Designing a minibinder against a Bradyrhizobium methyltransferase

The binder covers a helical stretch near the N-terminus of a Bradyrhizobium methyltransferase, along with neighbouring loops. This surface mixes aromatic and small nonpolar side chains with charged and polar ones, and the 63-residue minibinder meets it mainly through its first and third helices. All structures and binding changes here are computational predictions, and none has been measured.

Target sequence: MSSDDQIGATRFVLKANELVRQSHEVVVAGLQFTVLPDVPSPQFFAATEFLSNAIPYRVENAFLEIGPGMGAISVIAALRGARKVVAIDINSDAVANTHINATRHGVSDIVRCLEGDVFDPLLCGEKFDTIFWNIPFVYVEDDYQYRSVLEKAAFDPGYRLTERFLRQVTNWLAPDGRVFVGFGEFGDAEKLRLLAQTNKLSVSEYASVKAMQGEFTLLQLTPQ

Starting binder sequence: MKKSRFGEDNEEVEEELAQLFIRIRREGDISEEVTSKFVRIMREFFSEDFFNAVVKHYLLPPL

Every mutation is in the binder. Each variant is compared with the parent sequence, meaning the best design up to that point.

Does the R5Q, F6Q, L63F variant gain or lose predicted affinity? In the binder's terminal loops, R5 forms a salt bridge with target D4, F6 lies against target R11, F12 and K15, and L63 touches target A211. Neither: predicted affinity is about the same, and the parent sequence stays. The glutamines make no lasting contact, and F63 only grazes A211, which suggests that these loop contacts contribute little.

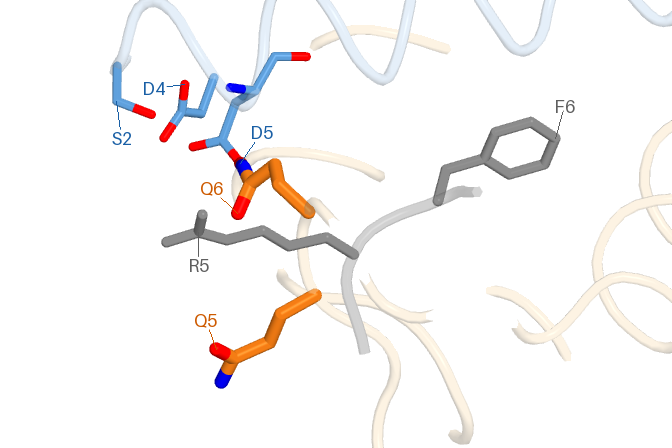
F6Q and R5Q near target S2, D4 and D5, with old side chains in gray, new ones in orange and target residues in blue. Only one of the repeated predictions is pictured each time, with dashes for its possible hydrogen bonds; the description keeps to bonds found in a majority of the models.

Is the F21Q, Y58F variant a predicted gain, a loss or neutral? F21, in the first helix, rests on target F12, V13, A16 and F44. Y58, in the third, meets target A9, V13, F45 and F186 and hydrogen-bonds to T10. It is a predicted loss, and the variant cannot be placed reliably on the target. Glutamine puts a polar group into a greasy patch, and phenylalanine lacks the hydroxyl for the T10 bond. Either could be responsible.

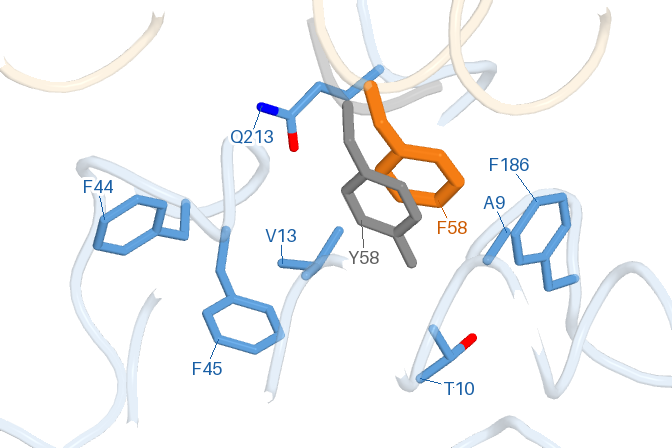
Y58F among target A9, T10, V13, F45 and F186.

If we introduce A18K and R26K, should we expect the binder to improve? Both sit in the first helix, where A18 touches target A16, while R26 lies along target V20, H24 and Q43 and hydrogen-bonds to Q43. No, expect a steep decline, with no dependable model of the complex. A charge at position 18 may sit badly beside nonpolar A16, or lysine may fail to reproduce the contacts of arginine at 26.

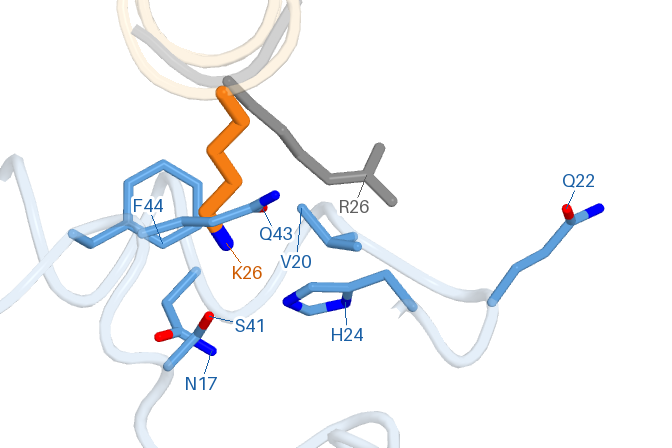
R26K, overlaid on the earlier pose, near target V20, H24 and Q43.

Is the A18L, H57K variant predicted to bind more tightly than the parent sequence? A18 reaches only target A16. H57, in the third helix, touches target F186 and Q213 and hydrogen-bonds to the Q213 backbone. Yes, more tightly in the model, and this becomes the parent sequence. L18 spreads across target F12, K15, A16 and L19, while K57 stays against F186 and forms a salt bridge with E185. Better nonpolar coverage and the new charge pair are both plausible causes, though their shares cannot be separated.

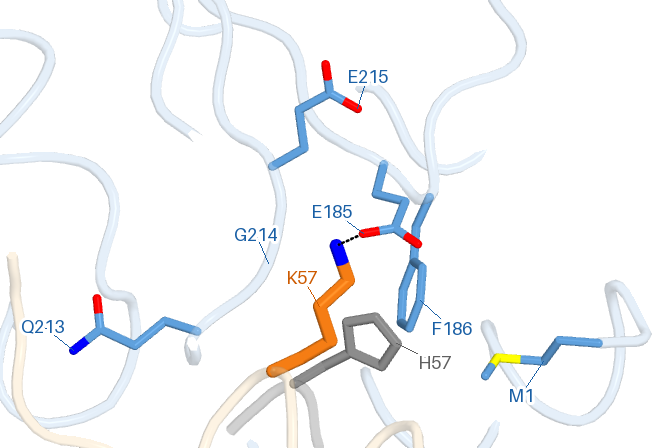
H57K beside target E185, F186 and Q213.

Is predicted binding lost with R25S and L60P? R25, in the first helix, hydrogen-bonds to the backbone of target Q43 and leans on Q43 and F44. L60, in the tail, touches target M212 and Q213. Yes, predicted binding declines sharply, and no trustworthy pose emerges. Serine is probably too short to make the contacts of arginine, and proline may constrain the tail, so the cause could lie at either site.

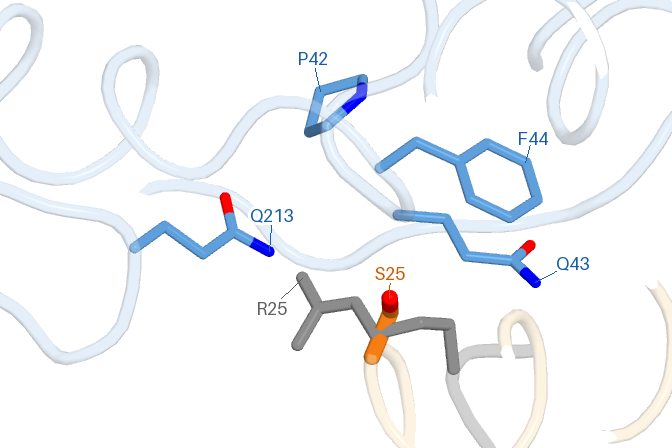
R25S near target P42, Q43 and F44.

After the D49T mutation, does predicted binding go down? D49, in the third helix, touches target M1 and D5, putting its negative charge close to that of D5. Yes, it goes down in the model, and the parent sequence stays. T49 touches the same residues without the repulsion, so the contacts do not explain the loss. One possibility is that branched threonine suits this part of the helix poorly.

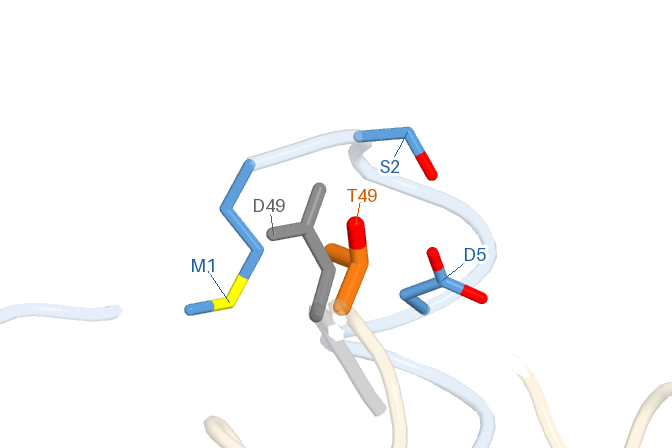
D49T beside target M1, S2 and D5.

Does the R25N, P61H variant gain or lose predicted affinity? R25 holds the target's Q43 and F44, and the backbone of P61, in the tail, hydrogen-bonds to target Q213. It loses a great deal of predicted affinity, and its placement is uncertain. A short polar residue at 25 again accompanies a large drop, hinting that length matters there. However, both such variants also alter the tail, which could equally be the cause.

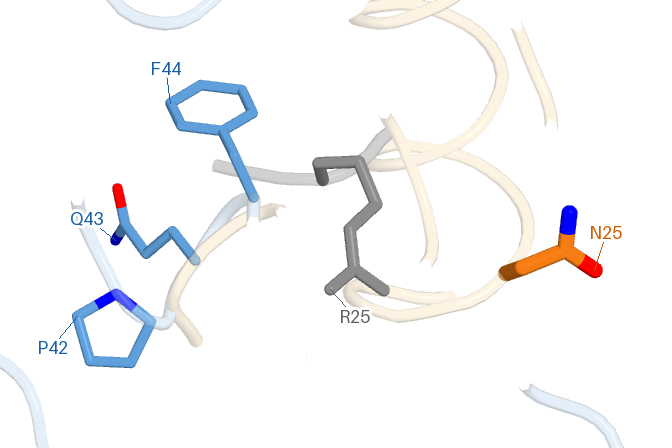
R25N, overlaid on the earlier pose, near target P42, Q43 and F44.

Is R26P a predicted gain, a loss or neutral? In the parent sequence, R26 lies against target V20 and Q43. It is a large predicted loss, with no reliable pose. Proline lacks the reach of arginine and has no backbone NH for helical hydrogen bonding, so it probably both removes contacts and distorts the first helix.

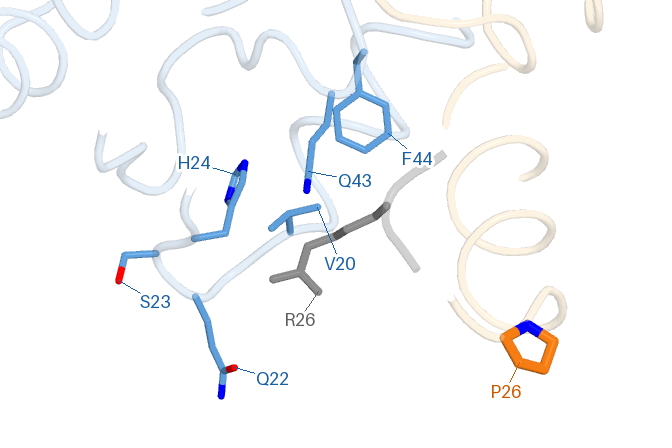
R26P, overlaid on the earlier pose, near target V20, H24 and Q43.

If we introduce R26M, should we expect the binder to improve? This replaces the same arginine that rests on target V20 and Q43. Yes, improvement is expected, and the mutation joins the parent sequence. M26 keeps those neighbours and also reaches target H24 and F44. Since it is the only mutation, it earns the credit: a long, flexible, uncharged side chain seems to fit this partly nonpolar site better than a charged one.

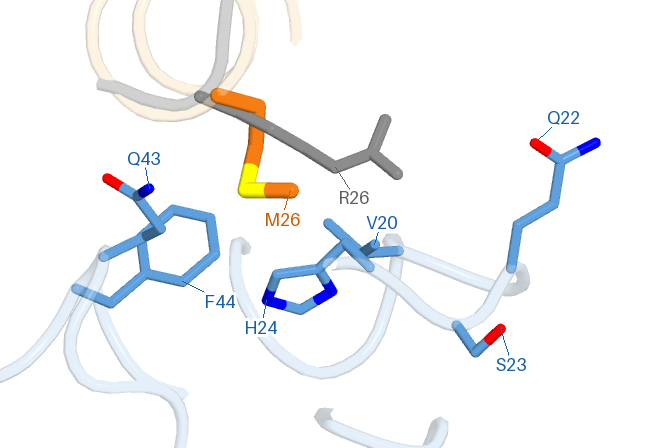
R26M among target V20, H24, Q43 and F44.

Is the R5K, R25K, A53I variant predicted to bind more tightly than the parent sequence? R5 pairs with target D4, R25 bonds to the target's Q43 backbone and touches F44, and A53, in the third helix, meets only target M1. Yes, it is modelled as tighter, and all three mutations are carried forward. K5 keeps the salt bridge. K25 keeps the arginine's contacts and adds a hydrogen bond from its own backbone to Q43. I53 fills space against target D5, Q6, A9 and F186. That added packing is an appealing explanation, but no variant tests it alone.

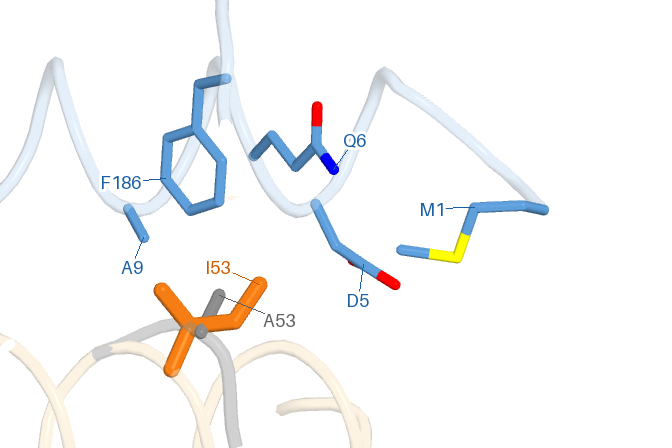
A53I among target D5, Q6, A9 and F186.

Is predicted binding lost with L17Y, F21K and I53H? In the first helix, L17 touches target F12, and F21 covers target F12, A16 and F44. I53 sits against target D5, Q6, A9 and F186. Yes, predicted binding falls steeply, and the complex cannot be modelled with confidence. All three mutations bring polar or charged groups to largely nonpolar contacts. Lysine at 21 is a likely contributor, in keeping with the earlier loss involving glutamine there, but the others may share the blame.

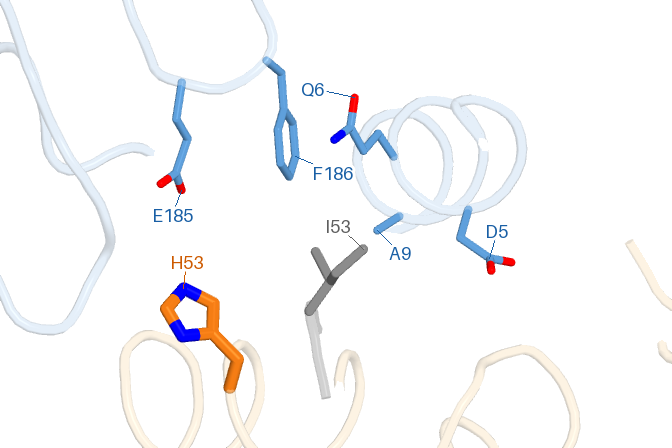
I53H, overlaid on the earlier pose, near target D5, Q6, A9 and F186.

After L17Q, M26I and D49E, does predicted binding go down? L17 rests on target F12, M26 spans target V20, H24, Q43 and F44, and D49 sits close to target D5. Yes, it goes far down in the model, leaving no credible pose. Glutamine may cover F12 poorly, isoleucine is shorter and stiffer than methionine, and glutamate keeps the like charge near D5. Any of these could contribute.

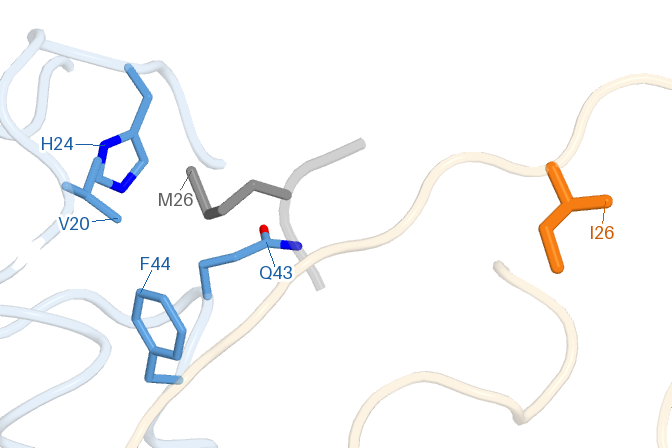
M26I, overlaid on the earlier pose, near target V20, H24, Q43 and F44.

Does the D49K variant gain or lose predicted affinity? D49 touches target D5, with both residues carrying negative charge. Neither: predicted affinity is essentially conserved, and D49 stays. K49 touches D5 but forms no salt bridge. Together with the threonine result, this suggests that relieving the apparent repulsion offers little.

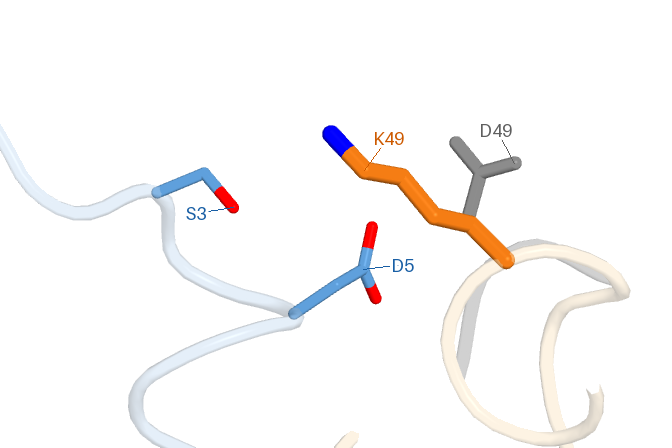
D49K near target S3 and D5.

Is K56R a predicted gain, a loss or neutral? K56, in the third helix, only brushes target M212 and Q213. It is predicted to be neutral, so the parent sequence is unchanged. R56 forms a salt bridge with target E185, lies against M212 and hydrogen-bonds to its backbone. These contacts bring no clear benefit, perhaps because binder K57 already pairs with E185.

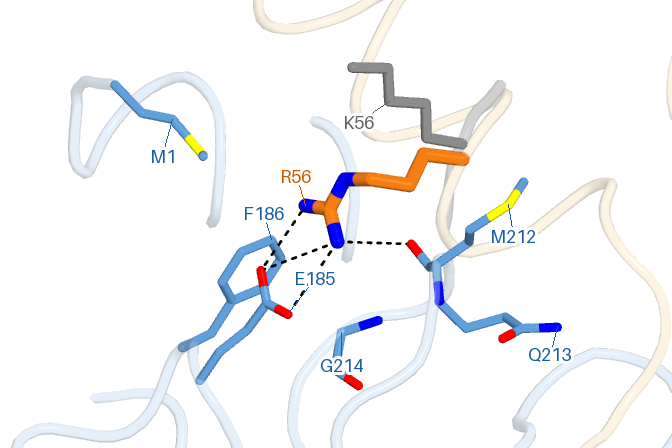
K56R beside target E185, M212 and Q213.

If we introduce F45N, should we expect the binder to improve? The binder's F45, in its second helix, has no lasting contact with the target. No, expect no meaningful change, and the mutation is not kept. N45 also stays clear of the target, which probably explains why such a different side chain is tolerated.

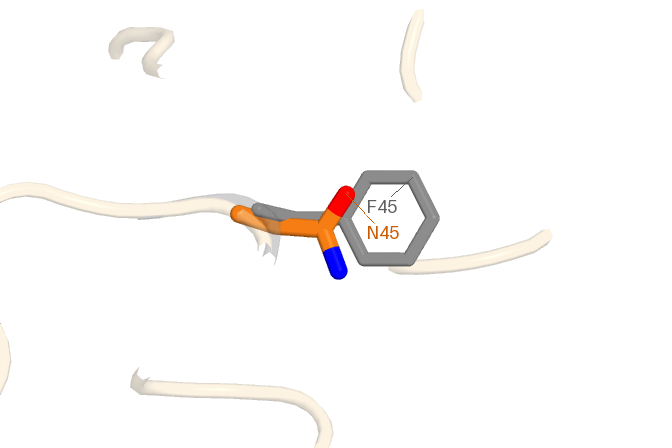
F45N, with no target residue close enough to be drawn.

The best design overall carries R5K, A18L, R25K, R26M, A53I and H57K. It is predicted to bind far better than the starting design, with a confidently modelled interface.

Final binder sequence: MKKSKFGEDNEEVEEELLQLFIRIKMEGDISEEVTSKFVRIMREFFSEDFFNIVVKKYLLPPL

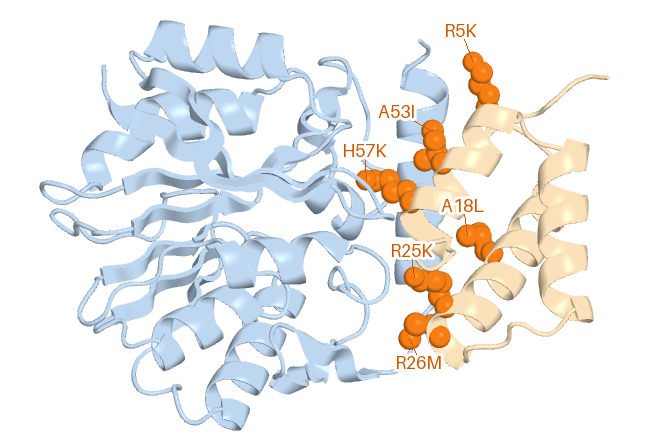
The final complex, with the target in pale blue, the binder in pale orange and side chains that differ from the start as orange spheres.

What does this target want from a binder? The predictions favor nonpolar coverage of its helical face and nearby loops. In the binder's first helix, that means leucines at 17 and 18 against target F12, phenylalanine at 21 between F12 and F44, isoleucine at 22 against A16 and L19, and methionine at 26 reaching V20, H24 and F44. In the third helix, F50, I53, V54 and Y58 gather around target A9. At the edges, the favored designs have a long basic residue at 25 for the target's Q43 backbone and lysine at 57 for E185. Among these choices, only methionine at 26 is supported by a single mutation.

The predictions argue against proline at 26 and threonine at 49. Less firmly, since the evidence comes from combined mutations, they disfavor polar residues at 17, 21 and 53, lysine at 18, short side chains at 25, and disturbing Y58, L60 or P61. The changes tried at the binder's far ends, lysine at 49, arginine at 56 and asparagine at 45 offer no clear predicted gain.